Student: The target is an SRCR domain-containing protein from Euteleostomi, possibly just one domain of it: PLRLVNSTSRCSGRVEVFYNGLWGTVCDDIWGPNNALVVCRQLGCGEVLGAPNQAHFGHGSGPIWLDEVQCSGNESSITECAHEGFGSHDCYHGEDAGVVCECAHGGLGSH

The starting minibinder is: GREISYEEFLRIVRERARLKGIKLKFSEKELREVWEIYRKILKEYPKAMLKVKKNKILIQWIDKDGNQAIVKFPVGGKPSLIILKVQ

Tutor: All the structures and binding outcomes we discuss are computed by a model rather than measured.

Student: True or false: compared with the starting design, K20M with V86H changes predicted binding very little.

Tutor: False; predicted binding deteriorates. K20, in the binder's first helix, forms a salt bridge with target E95 and a hydrogen bond to the backbone of target D90. Methionine still lies against target Y92 and E95 but supplies neither bond. In a binder loop, V86 rests on target P33, whereas histidine only grazes target N34. Either loss could be responsible, and the starting design remains the running best.

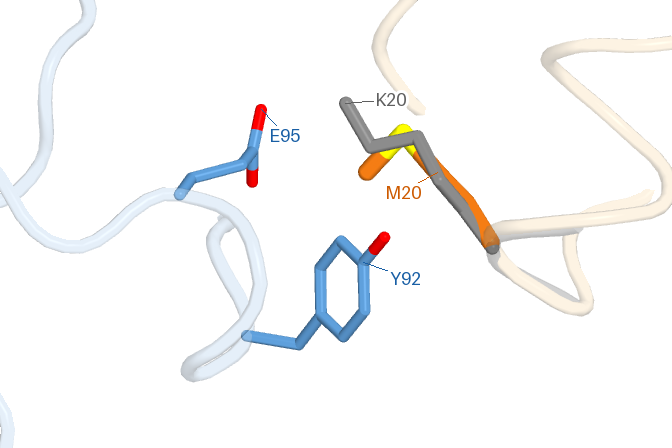
K20M near target Y92 and E95, with the old binder laid onto the new pose, the old side chain gray, the new one orange and target residues blue. Only one of the repeated predictions is pictured each time, with dashes for its possible hydrogen bonds; a bond that most other predictions lack is treated as absent in the text.

Student: Would the I22L mutant be expected to bind less well than the running best?

Tutor: No, about as well. Binder I22 sits in a loop and only brushes target D90, and leucine has no lasting contact with the target. Little is at stake in this exchange of similar side chains, and I22 stays.

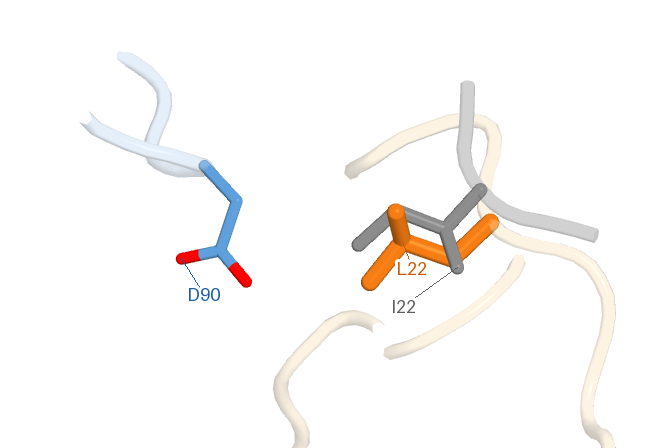
I22L beside target D90.

Student: Tell me plainly whether K54R with I82Q is predicted to help or harm binding.

Tutor: It helps. At binder loop position 54, arginine does what lysine does, lying against target D90 and hydrogen bonding to it through the binder's backbone. In the fourth strand, I82 has no steady partner, while glutamine's amide forms a hydrogen bond with target Q70. That bond is a plausible source of the gain, though the replacements are not separated. Both enter the running best.

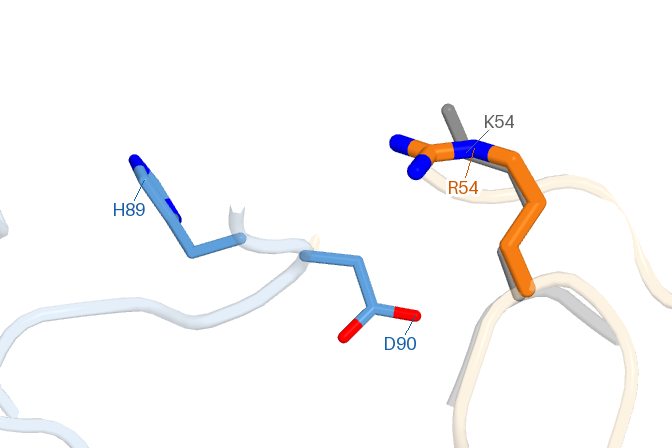
K54R with target H89 and D90.

Student: Would the Q60K mutant be preferred over the running best for engaging the target?

Tutor: No, the running best is predicted to bind far better. Q60, in the binder's second strand, hydrogen bonds to the backbone of target I30. With lysine, the model cannot place the binder reliably, so there are no new contacts to interpret. Although target D28 and D29 are nearby, this spot may need the size and hydrogen bonding of a neutral amide more than another positive charge.

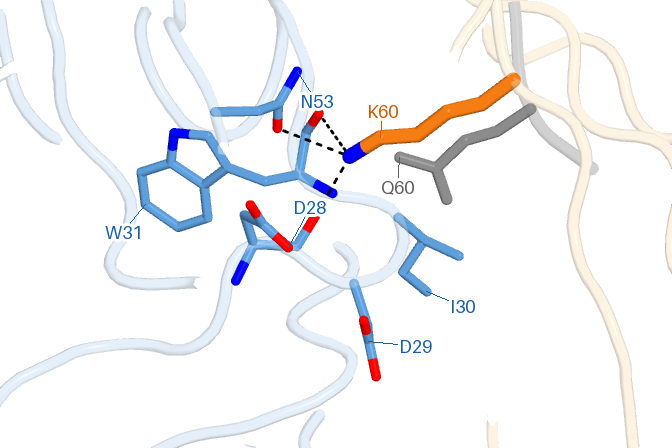
Q60K near target D28, D29, I30, W31 and N53.

Student: True or false: compared with the running best, L19P with L84I changes predicted binding very little.

Tutor: False; predicted binding improves, and both are carried forward. Proline at 19, in the binder's first helix, rests against target Y92 as leucine does. Isoleucine at 84, in the fourth strand, keeps light contact with target I30 and Q70 and also brushes N34. Elsewhere, binder K20 and Q68 lose their hydrogen bonds to the backbones of target D90 and W31, respectively. These contacts don't explain the gain, which is also surprising because proline often disrupts helices.

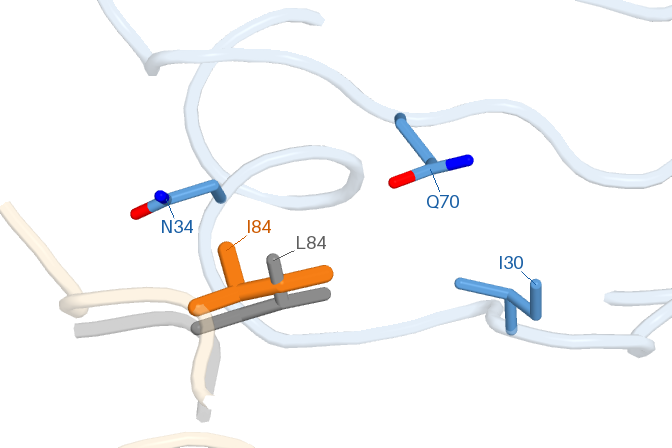
L84I with target I30, N34 and Q70.

Student: Would the K85E mutant be expected to bind less well than the running best?

Tutor: No, about as well. This binder loop residue hydrogen bonds to target N34 through its backbone, which glutamate does too. That probably explains why reversing the charge matters so little. Binder Q87 loses a hydrogen bond to target N74 at no evident cost. K85 stays.

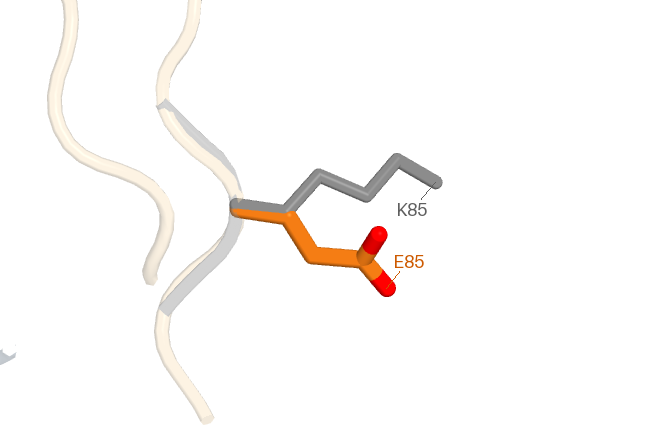
K85E, with no target residue close enough to be drawn.

Student: Tell me plainly whether R16H with M49G is predicted to help or harm binding.

Tutor: Neither, really. R16, in the binder's first helix, has no steady target contact, and histidine just grazes target Q54. M49, in the first strand, lies against target N53 and Q54, and glycine gives that up. The methionine contact may be dispensable, although compensation by the histidine can't be excluded. Neither replacement is kept.

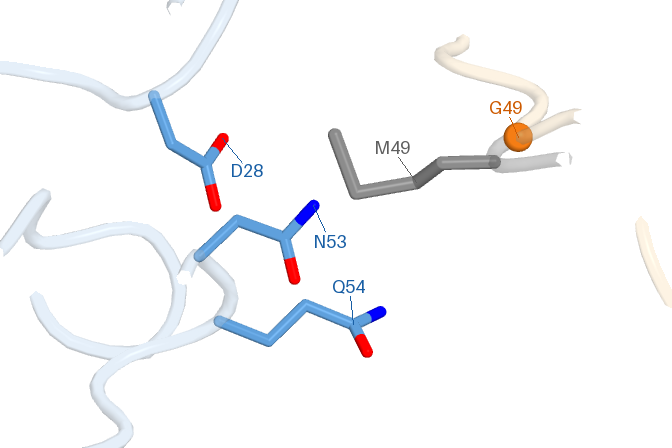
M49G near target D28, N53 and Q54.

Student: Would the Q68W mutant be preferred over the running best for engaging the target?

Tutor: No, the running best has better predicted binding. Q68, in the binder's third strand, hydrogen bonds to the backbone of target I30. Tryptophan also makes that bond and spreads across target I30, W31, G32 and P33. The extra contact doesn't account for the decline. Perhaps the bulky ring fits this stretch less comfortably than a slim, polar side chain.

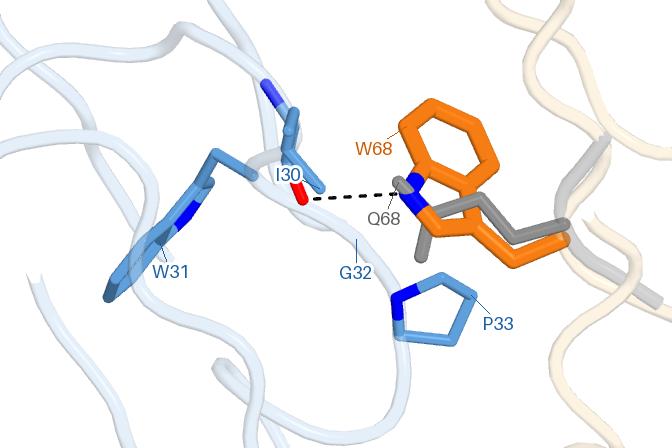
Q68W against target I30, W31, G32 and P33.

Student: True or false: compared with the running best, R16D changes predicted binding very little.

Tutor: False; predicted binding improves. Binder R16 has no steady partner, and aspartate ends up near target E95, a pairing of like charges that should be unfavorable. The benefit may be indirect: binder I22 now settles against target D90, binder R54 hydrogen bonds to the backbone of target H89, and binder I70 rests on target I30. D16 joins the running best.

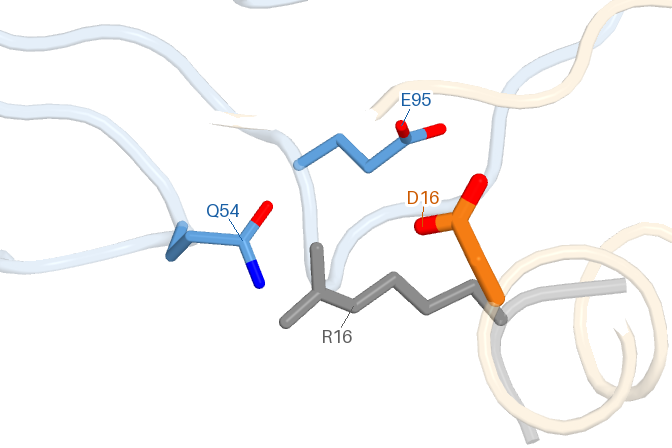
R16D near target Q54 and E95.

Student: Would the mutant with I22E and K53Y be expected to bind less well than the running best?

Tutor: Yes, far less well. K53, in the binder's first strand, forms salt bridges with target D29, D67, E68 and D90. Tyrosine hydrogen bonds to target D29 and E95, but has no positive charge to offer this acidic cluster. Glutamate at 22 loses isoleucine's contact with target D90, which might repel it. I suspect the lost lysine, but either replacement could contribute, and both are dropped.

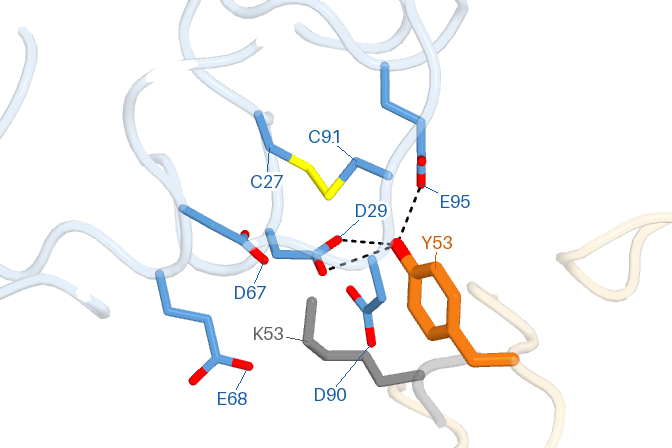
K53Y among target residues including D29, D67, E68, D90 and E95.

Student: Tell me plainly whether R54P is predicted to help or harm binding.

Tutor: It harms it greatly. Proline still touches target D90, but the binder's backbone hydrogen bond to D90 disappears, as does arginine's bond to the backbone of target H89. Proline has no backbone NH to donate and restricts the loop's shape. Since lysine and arginine both support the D90 bond, its loss is a likely cause.

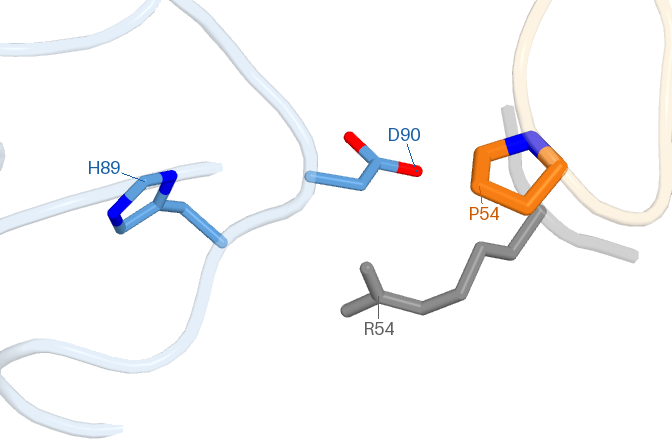
R54P beside target H89 and D90.

Student: Would the mutant with K51G and Q60L be preferred over the running best for engaging the target?

Tutor: No, the running best is predicted to bind far better, and the mutant has no trustworthy modelled arrangement. K51, in the binder's first strand, forms salt bridges with target D28, D29 and E95 and a hydrogen bond with Q54. Glycine can provide none of that, and leucine lacks the amide that Q60 offers to the backbone of target I30. Both losses look costly, but their shares are unknown.

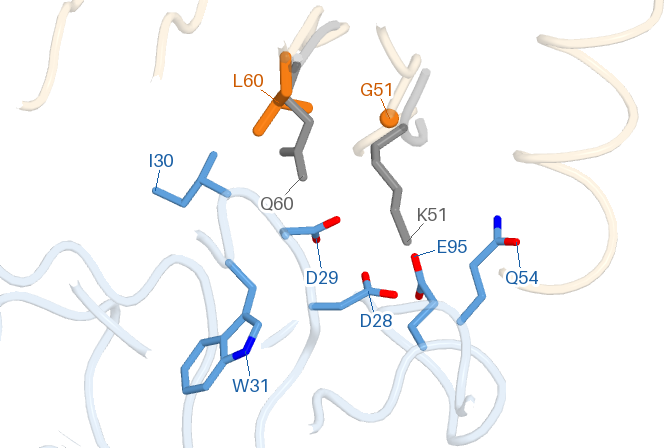
K51G and Q60L near target D28, D29, I30, W31, Q54 and E95.

Student: True or false: compared with the running best, K20G with K85R changes predicted binding very little.

Tutor: False; predicted binding deteriorates sharply. Glycine removes binder K20's salt bridge with target E95 and its contact with C91 and Y92. Binder R18 moves in against target D90, C91 and Y92, evidently without making up for it. Arginine at 85 keeps the backbone bond to target N34. Position 20 is the likelier cause, given that K85E is tolerated and the K20M mutant also suffers, though neither K20 replacement comes alone.

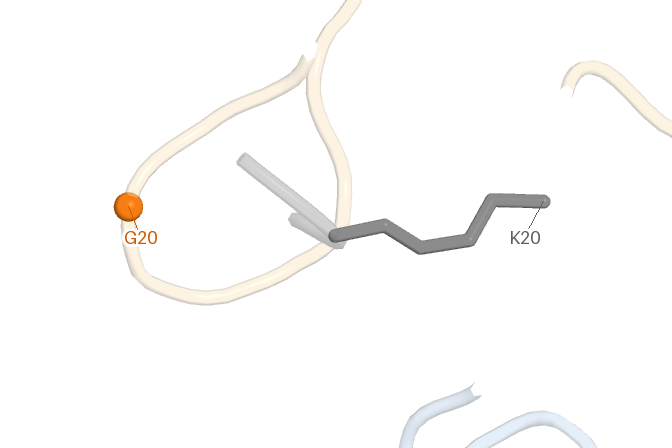
K20G, with the old binder laid onto the new pose and no target residue close enough to be drawn.

Student: Would the mutant with I22N and L58M be expected to bind less well than the running best?

Tutor: Yes, much less well. Asparagine at binder position 22 only skims target D90, where isoleucine sits firmly. In the second strand, methionine keeps L58's contact with target I30 and also reaches D29. Meanwhile, binder K51 and R54 lose their hydrogen bonds to target Q54 and H89, respectively. The fit may be subtly disturbed, but these modest changes don't clearly explain so large a drop.

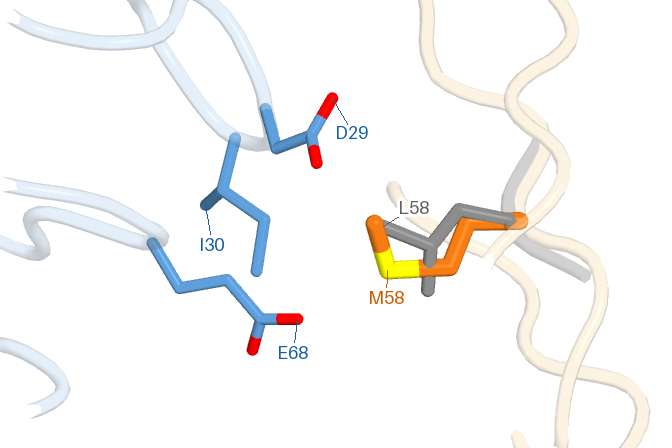
L58M near target D29, I30 and E68.

Student: Tell me plainly whether R54E with K85Y is predicted to help or harm binding.

Tutor: Neither, really, so the running best stands. Glutamate at binder position 54 loses the bond to target H89 but keeps the backbone bond to D90, despite their like charges. Tyrosine at 85 keeps the backbone bond to target N34. Set beside R54P, this suggests that the backbone at 54 matters more than the side chain's charge.

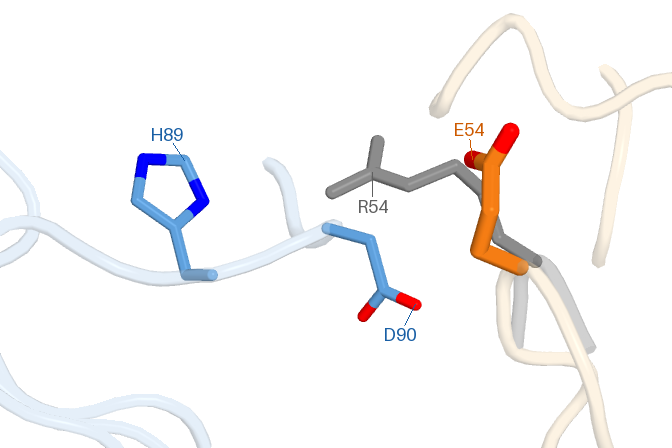
R54E beside target H89 and D90.

Student: Would the mutant with K53R and I70L be preferred over the running best for engaging the target?

Tutor: No, the running best is predicted to bind far better. Arginine at binder position 53 retains salt bridges to target D29 and D90 but loses those to D67 and E68. Leucine at 70, in the third strand, touches target I30 as isoleucine does, although binder L58 loses contact there. Lysine's compact charged tip may suit the acidic cluster better than arginine's broad one, but I70L could share the blame.

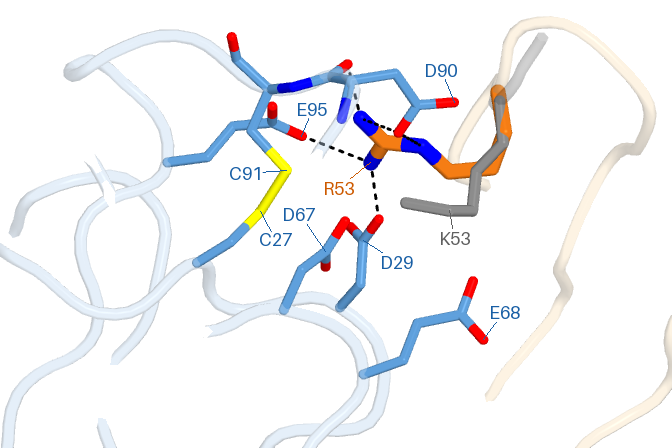
K53R among target residues including D29, D67, E68, D90 and E95.

Student: Which design is best overall?

Tutor: The one carrying R16D, L19P, K54R, I82Q and L84I. It has a confidently modelled interface and is predicted to bind far better than the start. Its sequence is: GREISYEEFLRIVREDARPKGIKLKFSEKELREVWEIYRKILKEYPKAMLKVKRNKILIQWIDKDGNQAIVKFPVGGKPSLQIIKVQ

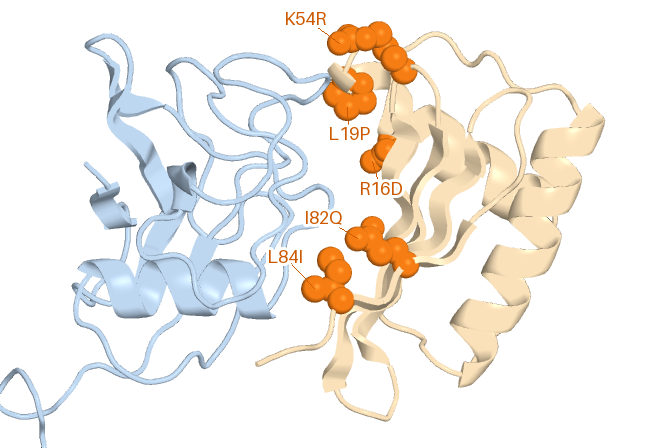
The whole final complex, with the target pale blue, the binder pale orange and side chains that differ from the start as orange spheres.

Student: What does this target want from a binder?

Tutor: The predictions favor lysines at binder positions 20, 51 and 53, facing the acidic surface formed by target D28, D29, D67, E68, D90 and E95, although that evidence comes from paired replacements. They favor glutamine at 60 and 68, bonding to the backbone of target I30, with nonpolar L58 and I70 against that residue. Positions 54 and 85 appear to work mainly through backbone bonds to target D90 and N34, and accept varied side chains.

Around that core, they favor D16, P19 with I84, and Q82 with R54, though only D16 shows its benefit alone. They argue against proline at 54, lysine at 60 and tryptophan at 68 and, less certainly, against polar residues at 22 or any loss of those key lysines, even to arginine at 53.